Fitting a nanobody to a 2'-5' RNA ligase

The surface in question was formed mainly by two helices, with an apolar strip of leucine, isoleucine and phenylalanine side chains and a few charged residues along its edge. It belonged to a 2'-5' RNA ligase from an uncultured Gammaproteobacteria bacterium, and the binder covering it was a nanobody of 118 residues. Every structure and every verdict on binding here came from computation, not from experiment.

The target sequence: MNNTPKSFYVLYPKDKKIKDTLNAIKILSDNSQRTAAHITVRGPYSKKLTKSIVDAYSKDIANTSLHFSEVANFFDCGQNTVFFKCDDNEKLRKIWKKKGYKDFKPHITLYNGTDEVFAKKLFERLQQNFKSFDFKVDRLSFLESKSSDDMDFYRPKIETRLG

The starting binder: QVKLEESGGGLVQAGGSLRLSCAASGSLDDFFNMGWFRQAPGKEREFVADILLINGRTYYADSVKGRFTIYRDNYKNTVYLQMNSLKPEDTAVYYCNALDLNYPGFYWGQGTQVTVSS

Predicted starting complex, target first:
């Protein structure tokens, strides 16, 4: 079996209110959720980027505000996936290469599970109520799938209050 | 702007019941979830109960399971907390909390006092 760890590079929101809101939606939608809300920029791939490349990419996107104005889904692909679609951004476009995507489609997955009825209700509720927001970024974060405890689980616990 | 108003607190003997209300200024459909937290003197605020407004799924802290019930009334834009078999350790200020989908963030009411005497 191939046991090579997979590498991926993500952006987390800098703004606490946005971070807490997105994480709450994720965890309340699926309590088994293991990742904090994020944008995958690259990966998962077997080959790591060099430190100098990661630093250059981080510098290129530092202090960038990514805009989100649309909620979308993959229901036509048979997936119960609901996500915020990132508006076009020139700086992100230069570094973005998520595995399995041929076109530039940065996004924040909110739900990807087995409950089709819930997924459709979530999409409808967000589409009806959703306000556009900015996702301010600081730097590229590295995650490794084999030791995914680092990627594990920023979760605002229902038992822990925000604010 | 979202406004949450709690009511229904008071003084009750152990074993008694109270129903708390949290009225929202807008539609409950504007929120992802609504719930209750409580804070006793000298303690940190702790989770009590939550209802997910998309599908009605509920969550309870272990200390209140079987005694407290959370439910909604869409016509009154209100979420209720029915508290039965009350114990002195349930004494606290109870706060309503909601996640607003229109203006991201958690919103809190001002709190309502619940006092359970021996």
């Amino acid at each position: 079996m191939n046991n090579t760890p997979k590498s991926f590079y993500v952006l987390y929101p800098k703004d606490k209110k946005i971070k807490d809101t997105l994480n709450a939606i994720k965890i309340l939608s699926d309590n088994s959720q293991r990742t904090a809300a994020h944008i995958t920029v690259r990966g998962p791939y077997s080959k790591k980027l060099t430190k100098s490349i990661v630093d250059a990419y981080s510098k290129d996107i530092a202090n960038t505000s990514l805009h989100f104005s649309e909620v979308a889904n993959f229901f036509d692909c048979g997936q119960n996936t609901v996500f915020f679609k990132c508006d076009d951004n020139e700086k992100l476009r230069k570094i973005w290469k998520k595995k399995g995507y041929k076109d530039f489609k940065p996004h924040i997955t909110l739900y990807n599970g087995t409950d089709e009825v819930f997924a459709k209700k979530l999409f409808e509720r967000l589409q009806q109520n959703f306000k556009s927001f900015d996702f301010k970024v600081d730097r590229l974060s590295f995650l490794e799938s084999k030791s995914s405890d680092d990627m594990d689980f920023y979760r605002p616990k229902i038992e822990t209050r925000l604010g | 702007q979202v406004k949450l108003e709690e009511s229904g607190g008071g003084l009750v003997q152990a074993g008694g019941s109270l129903r708390l209300s949290c009225a929202a200024s807008g539609s409950l459909d504007d929120f992802f979830n609504m719930g209750w937290f409580r804070q006793a003197p000298g303690k940190e605020r702790e989770f009590v109960a939550d209802i997910l407004l998309i599908n009605g799924r509920t969550y309870y802290a272990d200390s209140v399971k079987g005694r407290f019930t959370i439910y909604r009334d869409n016509y009154k834009n209100t979420v209720y907390l029915q508290m039965n078999s009350l114990k002195p350790e349930d004494t606290a200020v109870y706060y309503c909390n909601a996640l607003d989908l229109n203006y991201p963030g958690f919103y809190w009411g001002q709190g309502t006092q619940v006092t359970v005497s021996s």

Residues are numbered sequentially along each chain, not by an antibody scheme. Each candidate was built from, and compared with, the best design so far, which we will call the reference.

1. We begin with D30I in CDR1 and L99V in CDR3, which together rendered the binder far less sticky in the prediction. The binder's Asp30 had only grazed target Asn129, while its Leu99 had rested on target Thr21. The candidate had no reliable pose, so we could not tell whether the lost charge or the shortened side chain mattered more.

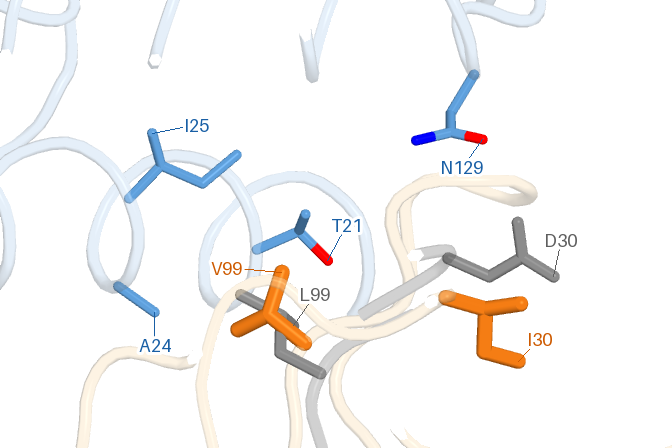
L99V and D30I near target Thr21, Ala24, Ile25 and Asn129, with old side chains in gray, new ones in orange and target residues in blue. Only one of the repeated predictions is pictured each time, with dashes for its possible hydrogen bonds; only those that persist from model to model count as bonds in the text.

2. The CDR3 mutations L99I and Y103I were predicted to be about neutral for affinity. Binder position 99 traded target Thr21 for Ala24 and Ile25. Tyr103 had lacked a steady partner, whereas Ile103 nestled against target Ile18, Thr21, Leu22, Phe84 and Phe133. That apolar patch seemed to suit isoleucine, yet the extra contacts brought no net gain, and the reference stayed.

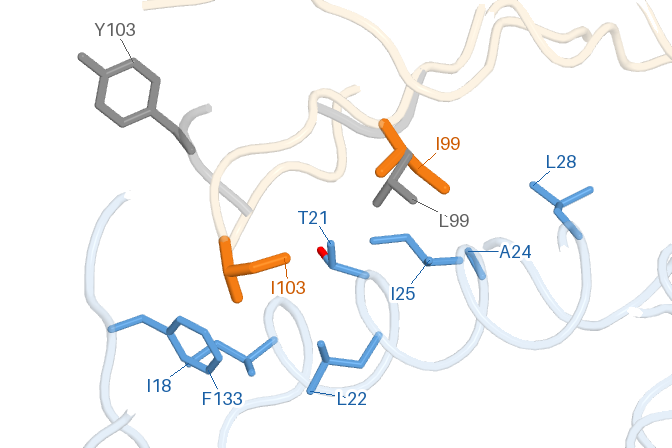
Y103I and L99I near target Ile18, Thr21, Leu22, Ile25 and Phe133, with the old binder laid onto the new pose.

3. There was reason to expect that N55D, in CDR2, made binding stronger. Asparagine and aspartate are nearly the same shape, and both lay against target Phe118. The binder's Arg57 now joined them there, while its Phe106 left target Leu162. The negative charge may have suited nearby target Lys121, but no salt bridge appeared to support that idea. This candidate became the reference.

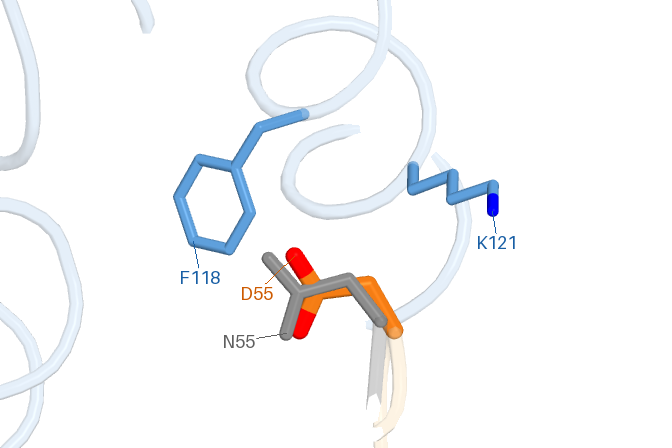
N55D beside target Phe118 and Lys121.

4. Following F31D in CDR1, the target was predicted to be bound far worse. The binder's Phe31 had made a backbone hydrogen bond to target Arg125, and with aspartate no dependable pose emerged. Why would a backbone contact depend on the side chain? Perhaps the ring supported the loop's shape. We kept the reference.

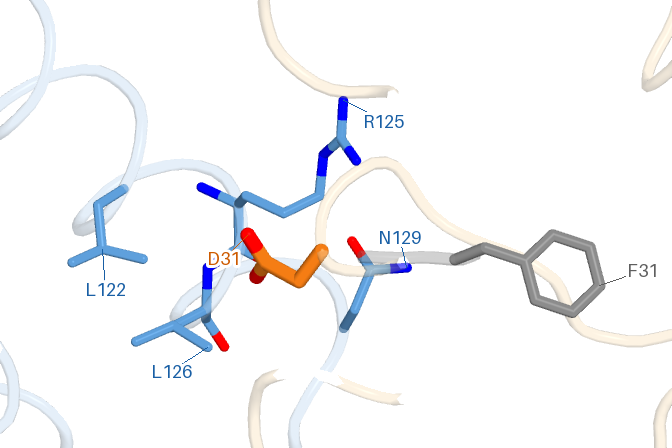
F31D near target Leu122, Arg125, Leu126 and Asn129, with the variant laid onto the earlier design's pose.

5. F32L and N33S, both in CDR1, rendered the modelled binder less sticky. Its Phe32 had spanned both helices, touching target Ile25, Leu28 and Leu122, and the smaller leucine no longer reached Leu122. Ser33 only brushed target Leu28, where asparagine had packed, and binder Leu99 lost target Thr21. Thinner coverage of the apolar strip was a plausible cause, and neither mutation was kept.

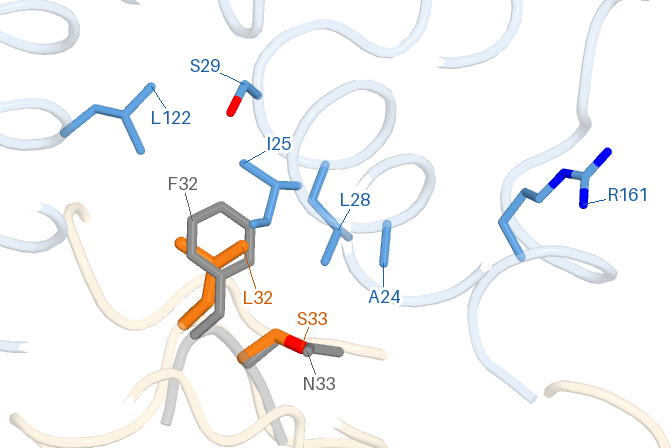
F32L and N33S near target Ile25, Leu28 and Leu122.

6. The pairing of I54D in CDR2 with N97L in CDR3 greatly reduced predicted affinity. The binder's Ile54 had sat among target Phe118, Lys121, Leu122 and Arg125. In a changed pose, Asp54 had only a salt bridge to Lys121, while Leu97 met target Leu28, its predecessor having just skimmed Gly163. One ion pair was probably poor compensation for so much packing, though N97L may have shared the blame. Both were dropped.

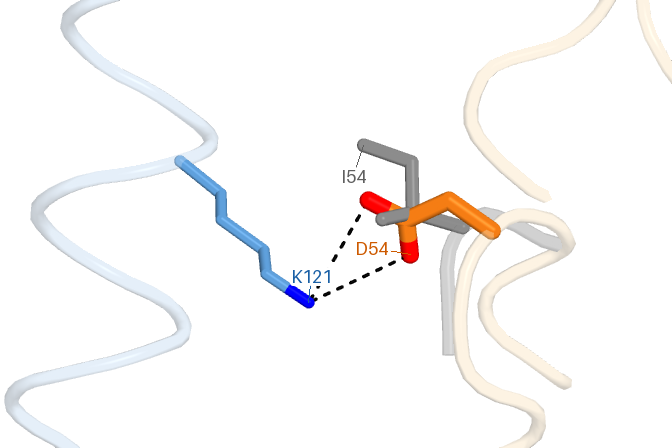
I54D beside target Lys121, with the old binder laid onto the new pose.

7. With D29S and D30S in CDR1, there was reason to expect stronger binding. In the reference, both aspartates had made only glancing contact. The binder's Ser29 now formed backbone hydrogen bonds to target Arg125 and Asn129, and its Ser30 lightly touched the same pair. Small, uncharged side chains may have let the main chain settle closer, even beside an arginine. Both mutations went into the new reference.

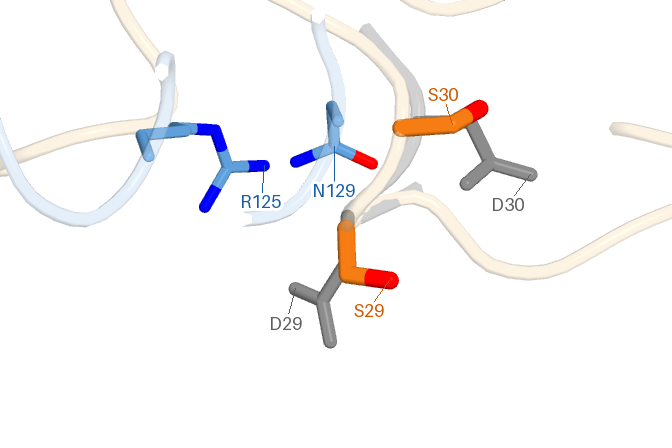
D29S and D30S beside target Arg125 and Asn129.

8. Following N33S in CDR1 and P104L in CDR3, the target was expected to be bound better. The binder's Pro104 had touched target Thr21 and Phe130; Leu104 packed against Thr21 and Phe133 and added a backbone hydrogen bond to Thr21. Leucine offers both an apolar side chain and the backbone NH that proline lacks. Ser33 again loosened contact with target Leu28. Among other shifts, binder Arg57 gained a hydrogen bond to the backbone of target Ser29. Neither mutation was tested alone, and both were carried forward.

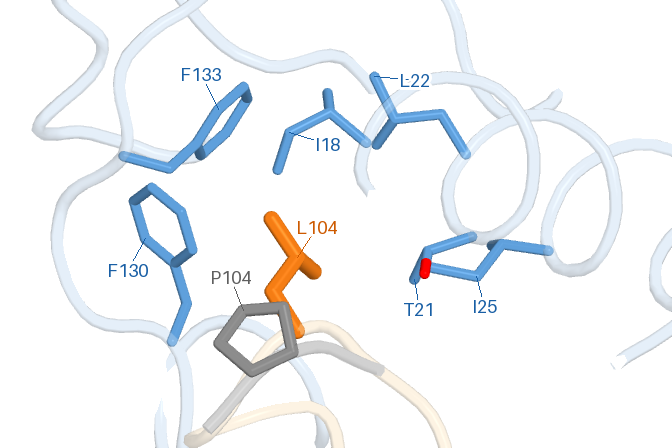
P104L near target Thr21, Ile25, Phe130 and Phe133.

9. In the prediction, L28Q in CDR1 and L52Y in CDR2 rendered the binder far less sticky. Binder position 28 lost its backbone hydrogen bond to target Arg125. Tyr52 kept leucine's packing on target Leu28 and Phe118 and added a hydrogen bond to the backbone of that Leu28. However, binder Arg57 and Tyr59 both lost their bonds to the target backbone, perhaps displaced by the larger ring. The reference stood.

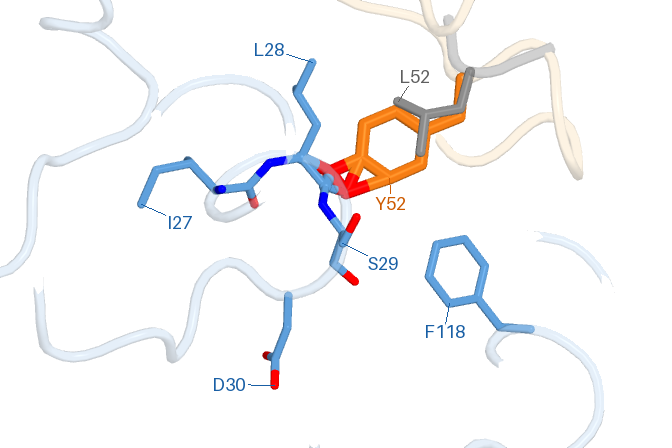
L52Y near target Leu28, Ser29 and Phe118.

10. The D50N substitution in CDR2 left predicted affinity about where it was. Aspartate had scarcely touched target Leu28, and asparagine scarcely touched Leu28 and Leu162, while binder Tyr59 picked up target Ile158. The charge at this lightly engaged position appeared to matter little, and Asp50 was retained.

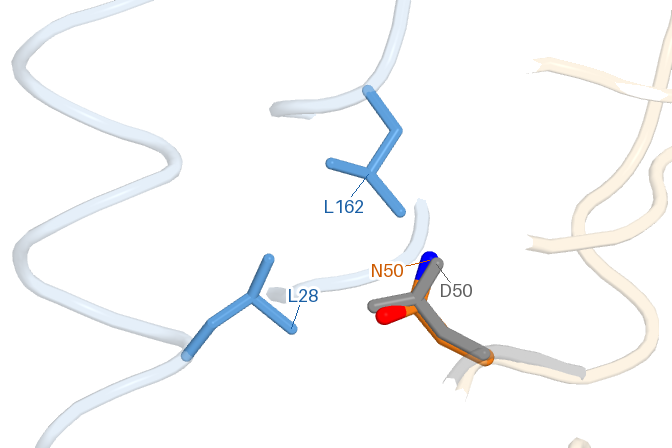
D50N near target Leu28 and Leu162.

11. There was reason to expect that L52D made binding far weaker. The binder's Leu52 had bridged target Leu28 and Phe118, and the aspartate candidate could not be placed with confidence. Burying a carboxylate between two apolar side chains would mean shedding its water with no partner in return, a likely reason for the loss. Leucine stayed.

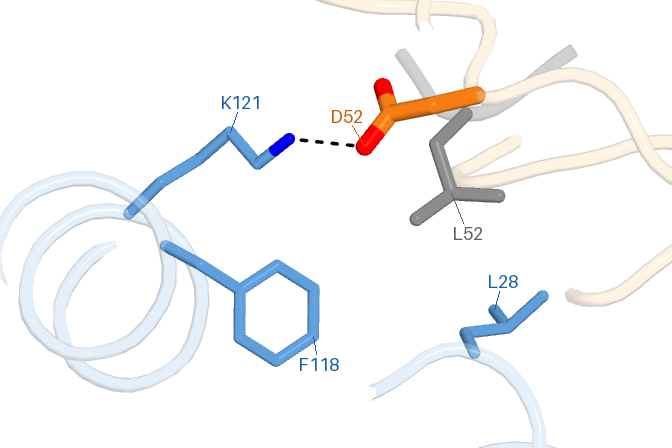
L52D near target Leu28, Phe118 and Lys121.

12. Following Y59F in CDR2 and Y103L in CDR3, the target was predicted to be bound worse. The binder's Phe59 still lay on target Leu28 but, lacking the hydroxyl, could not hydrogen-bond to its backbone. Tyr103 had by now been resting on target Lys17, whereas Leu103 found no lasting contact. Either loss could have contributed, and both tyrosines were kept.

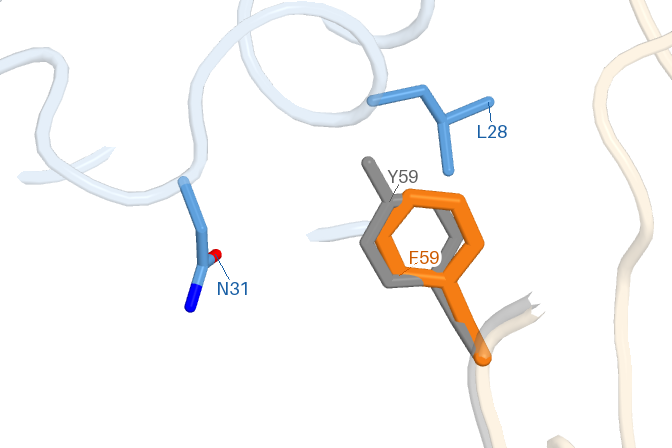
Y59F near target Leu28 and Asn31.

13. On its own, L52F rendered the modelled binder far less sticky. Phenylalanine kept leucine's contacts with target Leu28 and Phe118 and added Ser29, but binder Arg57 lost its salt bridge to target Asp115. Being apolar was evidently not enough. Taken with the tyrosine and aspartate results, this suggested a site that needed leucine's size and shape too, and the reference was unchanged.

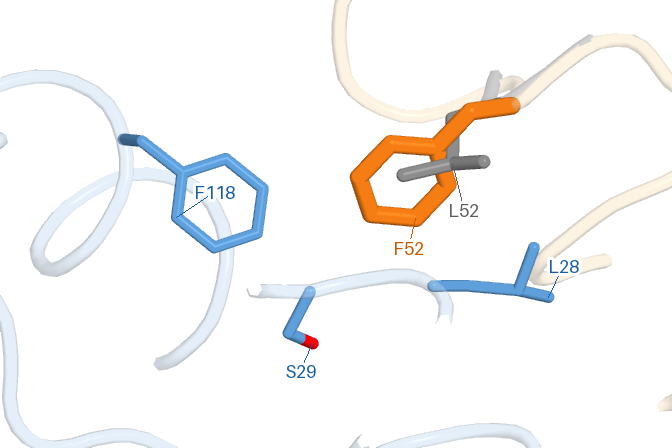
L52F near target Leu28, Ser29 and Phe118.

14. The mutations D50I in CDR2 and L101G in CDR3 sharply reduced computed affinity. Ile50 packed on target Leu28, which aspartate had only grazed. But the binder's Leu101 had lain against target Ile25, Arg125 and Leu126, and glycine left just a faint touch on Leu126. Binder Leu28 and Ser29 also lost their backbone hydrogen bonds, although Tyr103 gained target Phe130 and Phe133. Leu101 may have braced the neighbouring CDR1, but its role was not isolated. We kept neither change.

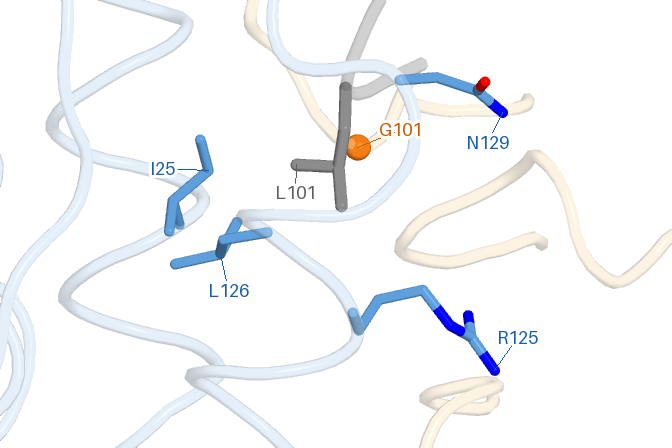
L101G near target Ile25, Arg125, Leu126 and Asn129.

15. For I54G in CDR2 with L104F in CDR3, the expectation was far weaker binding. Glycine removed the side chain that had packed on target Phe118, Lys121, Leu122 and Arg125, while phenylalanine added bulk where leucine had met target Thr21 and Phe133. No trustworthy pose remained to tell a cavity from a clash, and the candidate was set aside.

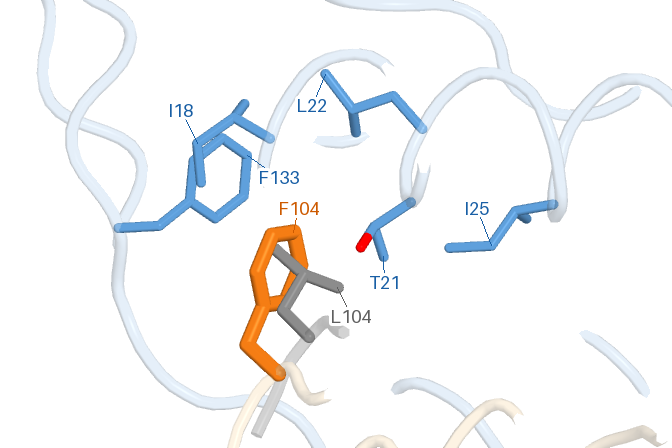
L104F near target Ile18, Thr21, Leu22, Ile25 and Phe133.

16. Following S30V in CDR1 and L52F in CDR2, the target was predicted to be bound far worse. Val30 barely reached target Asn129, where serine had packed. Phe52 still touched target Leu28 and Phe118, but binder Ile54 lost Phe118, and CDR1 lost backbone hydrogen bonds to both target Arg125 and Asn129. Since L52F alone had already cost so much, we learned little about valine. The reference remained.

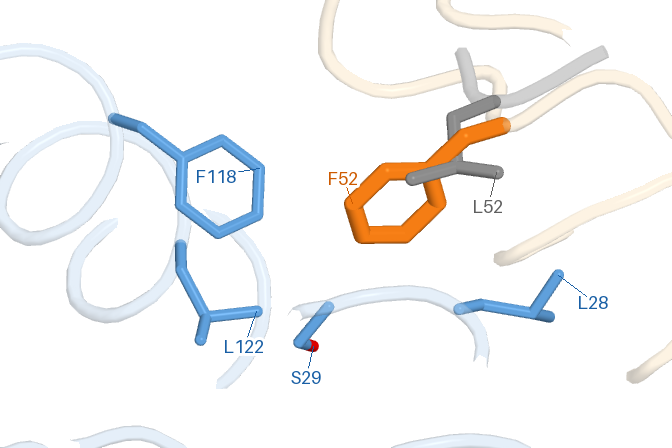
L52F near target Leu28, Ser29, Phe118 and Leu122.

The best design overall was candidate 8, carrying D29S, D30S, N33S, N55D and P104L. It was predicted to bind far better than the starting nanobody, with a confidently modelled interface.

Its sequence: QVKLEESGGGLVQAGGSLRLSCAASGSLSSFFSMGWFRQAPGKEREFVADILLIDGRTYYADSVKGRFTIYRDNYKNTVYLQMNSLKPEDTAVYYCNALDLNYLGFYWGQGTQVTVSS

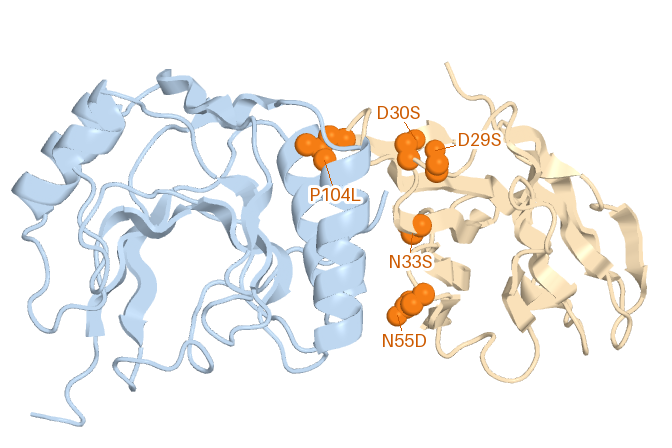
The whole final complex, with the target in pale blue, the binder in pale orange and the side chains that differ from the start as orange spheres.

So what did this target want? The predictions favored close apolar packing across both helices: binder Phe32 over target Ile25, Leu28 and Leu122, Leu52 between target Leu28 and Phe118, and Ile54 beside Phe118 and Leu122. From CDR3, leucines at 99, 101 and 104 covered the stretch from target Thr21 to Leu126 and Phe133. Of these preferences, only Leu52 was tested by single mutations.

Around that core, the predictions favored a CDR1 that presented its backbone to target Arg125 and Asn129, with serines at 29 and 30 and phenylalanine at 31. In CDR2, they favored aspartate over asparagine at 55, with Tyr59 and Arg57 hydrogen-bonding to the target backbone and Arg57 also pairing with target Asp115. Binder position 50 accepted either aspartate or asparagine.

They argued against aspartate at binder positions 31 and 52, against an aromatic ring at 52 and, less directly, against shrinking the side chains at 32, 54 or 101. An added contact was no guarantee of better predicted binding, especially when it came at the expense of the hydrogen bonds and salt bridge around it.